# Minibinder mutations against a Nitrospirota inosine-5-monophosphate dehydrogenase

The target is inosine-5-monophosphate dehydrogenase from Nitrospirota, an enzyme of guanine nucleotide synthesis; the sequence used may represent a single domain. The site is largely helical and combines hydrophobic side chains with charged, mostly basic ones.

Target sequence: MATIGQFMTRDLSFVTEDASIQDAATHMYQQRIGSLLVKHESEFSGIVTETDVVRAVAEQPALIERLKVKELMSSPIITVDRNMSLHYARDLMADQKIRHLAVTGENGDIVGIISVRDLLAYFKTVAKELKASEEEG

Starting binder, 67 residues: SDDDELSDEIFFRLLEAFRDFFNLSFEELRRLFEEFLEELEESGSGVSGDKIDLFIAFVDFLMDLYA

Computed backbone of the complex, before any changes:
């Protein structure tokens, strides 16, 4: 059974909640990632995404240089246990109309992010395994 | 041949599993696949005749779209 922990992104890239929109966009661009965790002091307080940035530019262009990540981010963080199935992650994303979830480990600490892109990567893995099995046959 | 029929069967099973997992209608899946084919034509990239490779390329296209 494919679990969230197997396919989650383990890079916990983050910004502080007072970071500028440009800082967040730059970080996403340089790291080639679609989302960032947001930190308030020592705790993760939200998730900000490329979609949040695009929406801010489209809807509030005059304010973009003054807006902070905390004004765009999704809060509170929606989490899922790393041992749950990919189907559970899919269902939660659909129900909450979101494309990213924070993933928790055994201690309740956030250990990763699971996204729609990661769910797609699962099917690539399945196809590659089937191709390898067929060729060995 | 038997190999061609097996490859076709695996391909359609992968597409159906994919459609079910993402709760897509047939029309939604067709639209996404048509967008993929348009991108493939514009890029000039060739994909082998292997249907599993075609499915992998389709997933790669979607992963870039949802990056």

The binder's first and third helices lie against the site, chiefly along target residues V116 to E134, with L86, H87 and R90 also involved. All structures and effects described here come from computational prediction, and no binding was measured.

Each step mutates the template, the best design so far, and is compared with it. Mutated positions always belong to the binder.

## Step 1: F18→Y

F18→Y is predicted to leave binding essentially unchanged. In helix 1, either ring rests against target L120 and F123, so the added hydroxyl appears tolerated but unproductive. Binder I52 also reaches target L130. The template keeps F18.

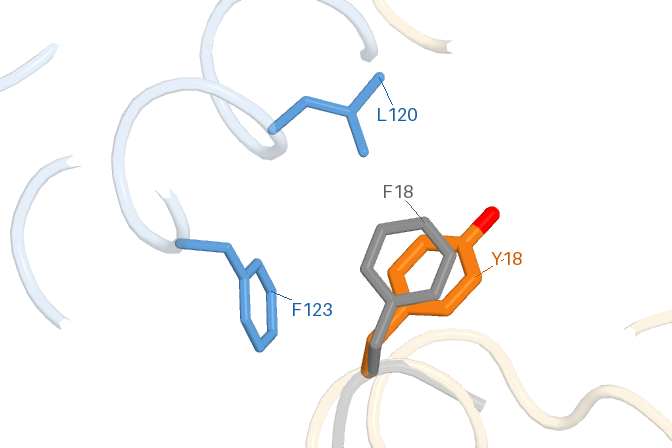
F18→Y beside target L120 and F123, with the old side chain gray, the new one orange and target residues blue. In every panel, a dashed line is a polar contact in that particular model; only those that persist from model to model count as bonds in the text.

## Step 2: F21→I

F21→I is predicted to diminish binding sharply. The helix 1 phenylalanine nestles among target L86, H87, R90, L119 and F123, and its backbone hydrogen-bonds to R90. With isoleucine, the binder cannot be placed reliably. A shorter, branched side chain probably cannot span these residues as the ring does, and F21 stays.

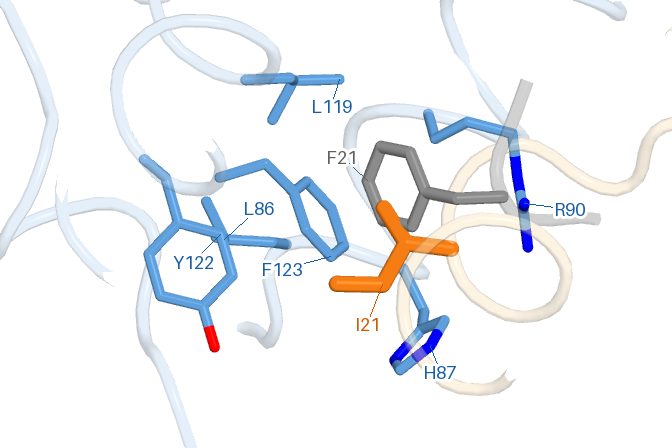
F21→I with target L86, H87, R90, L119, Y122 and F123.

## Step 3: F21→A

With F21→A, predicted binding again falls steeply. No dependable complex emerges, and a methyl group would leave most of the ring's space empty. Both replacements suggest that this position needs a large, flat hydrophobic surface, so F21 is retained.

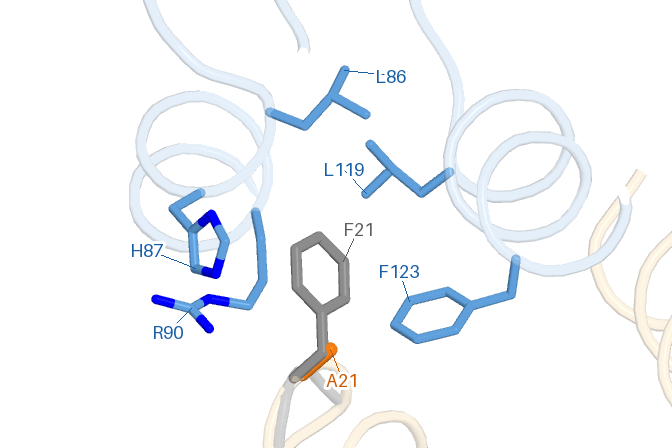
F21→A, overlaid on the template's pose, with target L86, H87, R90, L119 and F123.

## Step 4: D53→A

D53→A has no appreciable effect on predicted binding. The helix 3 aspartate forms a salt bridge with target K131, which alanine only grazes, while binder I52 gains contact with target L130. The ion pair may be worth little because water competes for both charges. The mutation is not adopted.

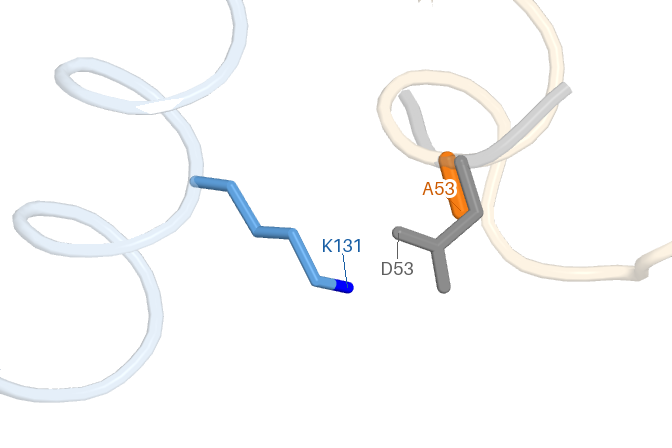
D53→A beside target K131.

## Step 5: D53→N

D53→N is likewise predicted to be neutral. Asparagine still lies against target K131 but cannot form the salt bridge, and binder M63 loses its backbone hydrogen bond to target R117. The charge again seems dispensable, though the template keeps D53.

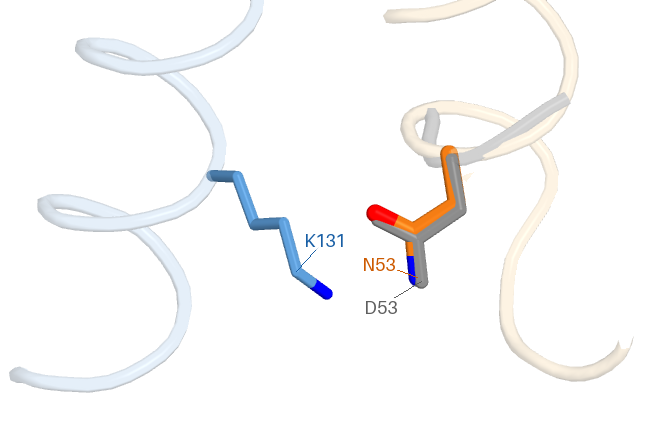
D53→N beside target K131.

## Step 6: I10→N

I10→N is predicted to boost binding. In helix 1, isoleucine contacts target L130; asparagine preserves that contact and adds a hydrogen bond to target E134. Binder I52 also settles against both residues. An amide plausibly suits this boundary between a leucine and a carboxylate better than a pure hydrocarbon does. N10 enters the template.

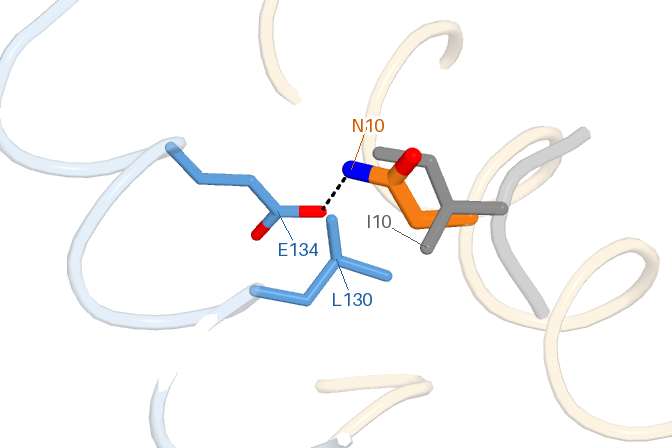
I10→N with target L130 and E134.

## Step 7: L6→M, F18→L, V47→P and M63→Q

Together, L6→M, F18→L, V47→P and M63→Q are predicted to boost binding. In helix 1, residue 6 stays against target E134, and residue 18 keeps target F123 but gives up L120. Loop residue 47 has no persistent target contact in either form.

In helix 3, M63 touches target R117, L120 and A121 and hydrogen-bonds to R117 through its own backbone. Q63 leaves A121 but hydrogen-bonds to the backbone of R117 and to K124. Elsewhere, binder D50 loses both its salt bridge to target K131 and a potentially repulsive approach to E134, and binder D60 packs less against target K124.

The new polar bonds may help, but no single mutation can be credited. All four are carried forward.

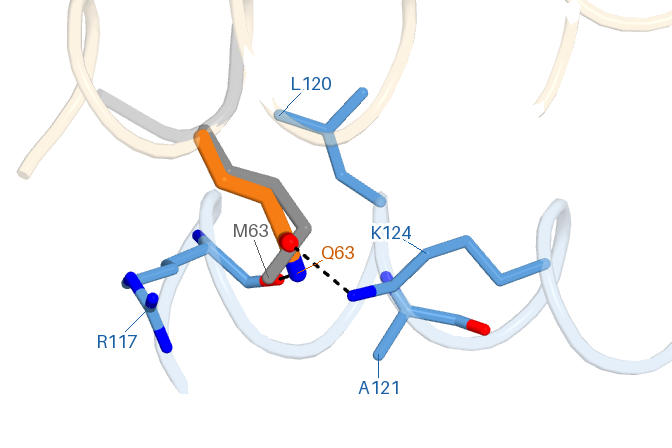
M63→Q with target R117, L120, A121 and K124.

## Step 8: F21→H, D50→S, F55→Y and D64→H

The combination of F21→H, D50→S, F55→Y and D64→H is predicted to diminish binding severely. The binder's placement becomes uncertain. In the template, D50 (loop) and D64 (helix 3) only brush target K131 and R117, respectively, whereas F55 (helix 3) lies against target F123 and A127. Making both phenylalanines more polar is a likely cause, particularly given the sensitivity of F21, but the effects cannot be separated. The set is discarded.

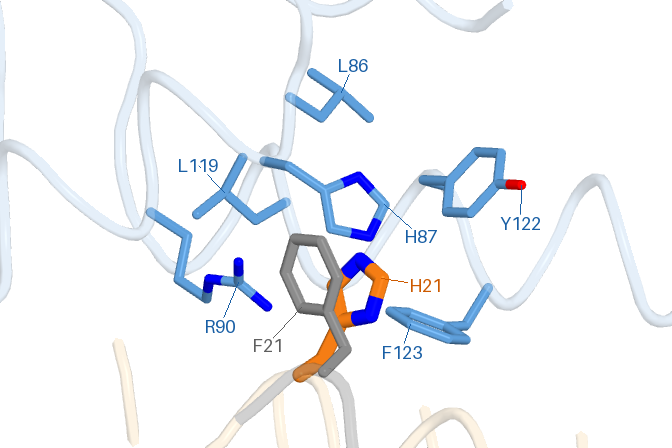
F21→H, overlaid on the template's pose, with target L86, H87, R90, L119, Y122 and F123.

## Step 9: F22→Y

For F22→Y, the prediction is a large loss of binding. F22, in helix 1, sits against target L119, L120 and F123. Tyrosine hydrogen-bonds to the backbone of target V116 and L120 but retains packing only with L120, which binder Y66 now also touches. Accommodating the hydroxyl seems to cost more hydrophobic contact than the new bonds repay. F22 remains.

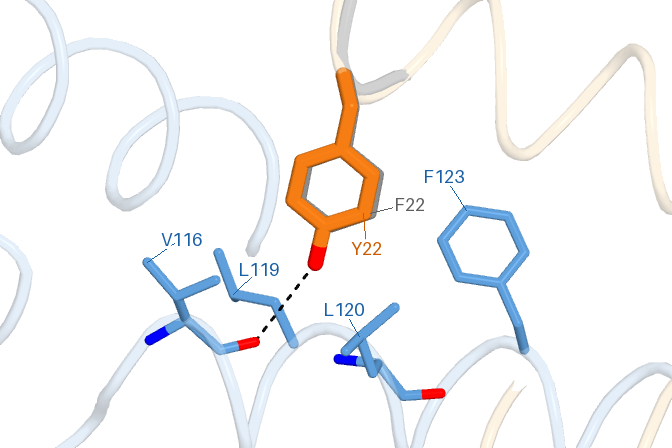
F22→Y with target V116, L119, L120 and F123.

## Step 10: S7→A

S7→A leaves predicted binding about where it was. Either side chain only skims target E134 from helix 1, and a new contact between binder Y66 and target R99 brings no evident benefit. The template keeps S7.

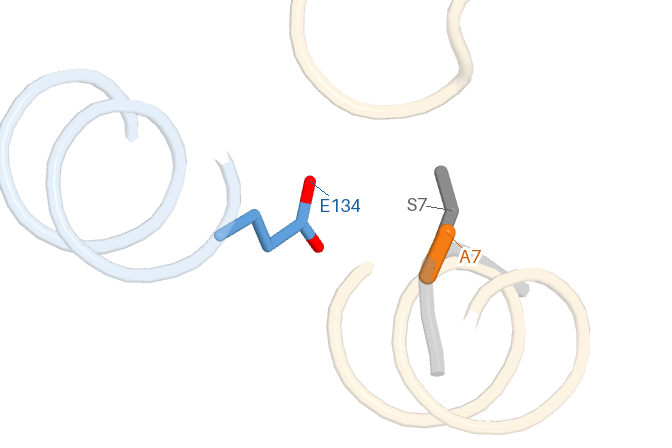
S7→A near target E134.

## Step 11: Q63→W

Q63→W is predicted to diminish binding. Tryptophan contacts target R117 and hydrogen-bonds to it through the binder backbone, but glutamine's bonds to the R117 backbone and K124 disappear, as does the contact with L120. Binder I56 also leaves target K128. The bulky ring appears a poor substitute for the flexible amide, and Q63 is kept.

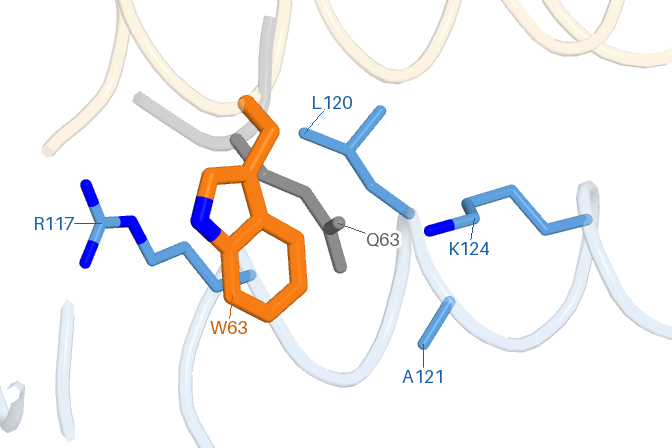
Q63→W with target R117, L120, A121 and K124.

## Step 12: F26→E

F26→E makes little difference to predicted binding. This helix 2 position has no lasting target contact with either residue, which probably explains why so drastic a chemical change is tolerated. The template is unchanged.

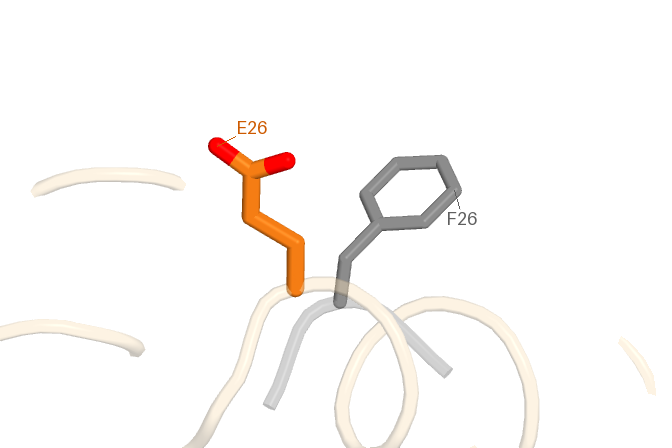
F26→E, with no target residue near enough to be drawn.

## Step 13: L14→W, L18→M, D53→Y and D60→E

Introducing L14→W, L18→M, D53→Y and D60→E is predicted to diminish binding greatly. No reliable arrangement of the complex is found. In the template, L14 in helix 1 fits against target V126, A127 and L130, and L18 against F123; D53 and D60 in helix 3 pair with target K131 and K124. Tryptophan may crowd the space around position 14, although no mutation is isolated. None is kept.

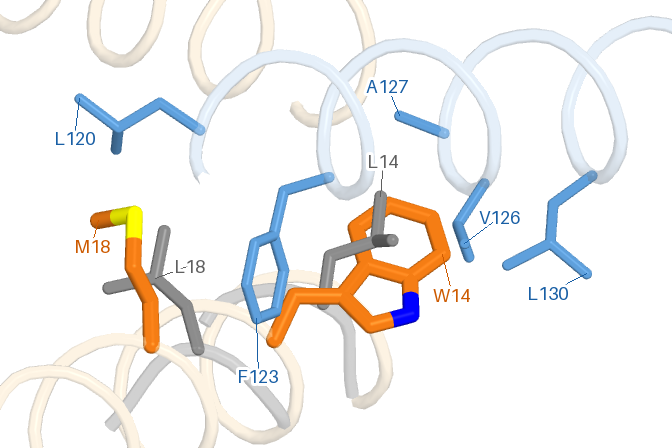
L14→W and L18→M with target L120, F123, V126, A127 and L130.

## Step 14: Q63→L

Under Q63→L, predicted binding drops sharply. Leucine touches target R117 and L120, and its backbone bonds to R117, but glutamine's side-chain hydrogen bonds are gone. Binder I56 loses target K128, and binder Y66 shifts from target V116 to L120. Losing the amide may underlie both declines at this position, yet the contacts do not explain why leucine fares worse than tryptophan. Q63 stays.

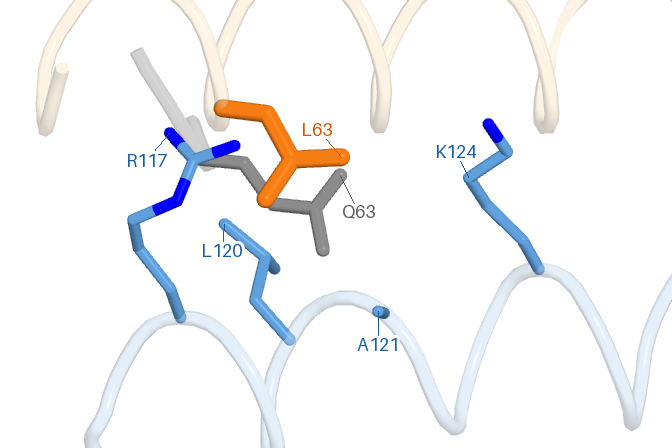
Q63→L with target R117, L120, A121 and K124.

## Step 15: M6→I, L14→G, I52→Y and V59→H

Jointly, M6→I, L14→G, I52→Y and V59→H are predicted to diminish binding markedly. The variant has no trustworthy bound position. In the template, M6 meets target E134, while in helix 3 I52 lies against target A127, L130, K131 and E134, and V59 against L120 and K124. Glycine removes the packing of L14 and may weaken helix 1, and the new rings may crowd the interface. The cause is unresolved, and the set is dropped.

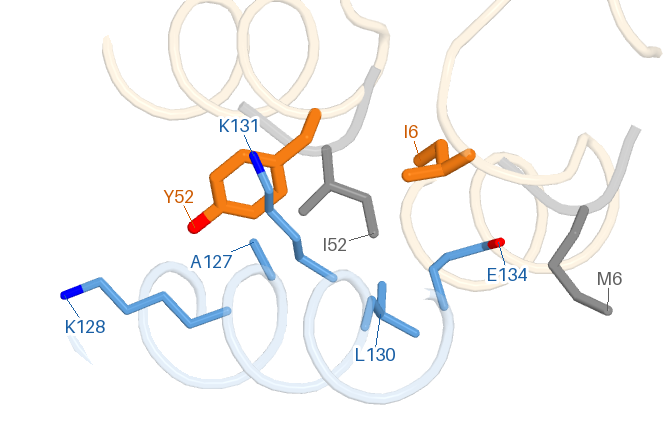
I52→Y and M6→I with target A127, K128, L130, K131 and E134.

## Step 16: F55→M

F55→M produces a large predicted decline in binding. The phenylalanine lies against target F123 and A127, whereas methionine holds no consistent target contact. A rigid aromatic ring probably fills this space in a way that a flexible chain does not. F55 is retained.

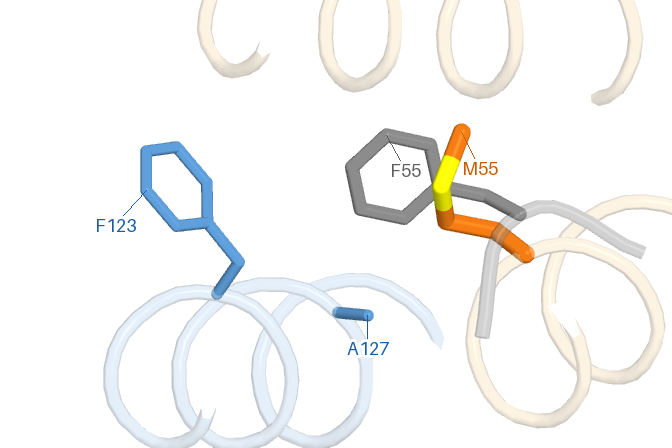
F55→M with target F123 and A127.

## Final design

The best design is the template from step 7, carrying L6→M, I10→N, F18→L, V47→P and M63→Q. It is predicted to bind far better than the starting design, and its interface is modelled with confidence.

Final sequence: SDDDEMSDENFFRLLEALRDFFNLSFEELRRLFEEFLEELEESGSGPSGDKIDLFIAFVDFLQDLYA

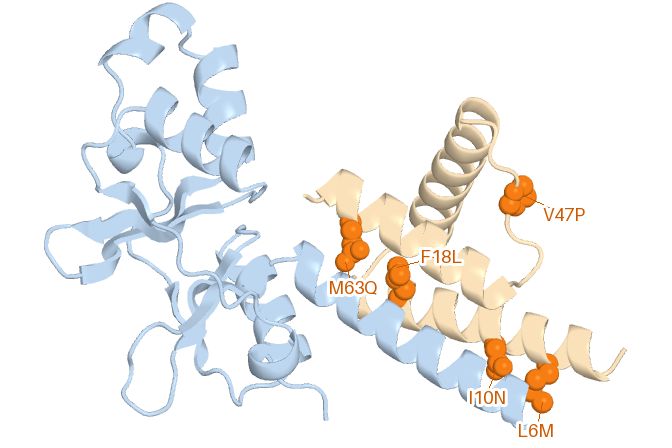
The final complex, with the target pale blue, the binder pale orange and side chains that differ from the start as orange spheres.

## What the target wants from a binder

The predictions favor phenylalanine at binder positions 21, 22 and 55, all surrounding target F123, with F21 also reaching L86, H87 and R90. Aliphatic side chains at 14, 18, 52, 56, 59 and 62 complete the packing along the target helix, although their individual importance is less clear.

Toward the ends of this hydrophobic patch, amides are favored: asparagine at binder position 10 for target E134, and glutamine at 63 for target R117 and K124. Binder positions 7, 26 and 53 tolerate the single mutations tried, as does 18 with tyrosine.

The changes to avoid, according to the predictions, are aliphatic replacements for F21 or F55, a hydroxyl on F22, and leucine or tryptophan in place of Q63. A new hydrogen bond appears useful here when it preserves the surrounding hydrophobic contacts.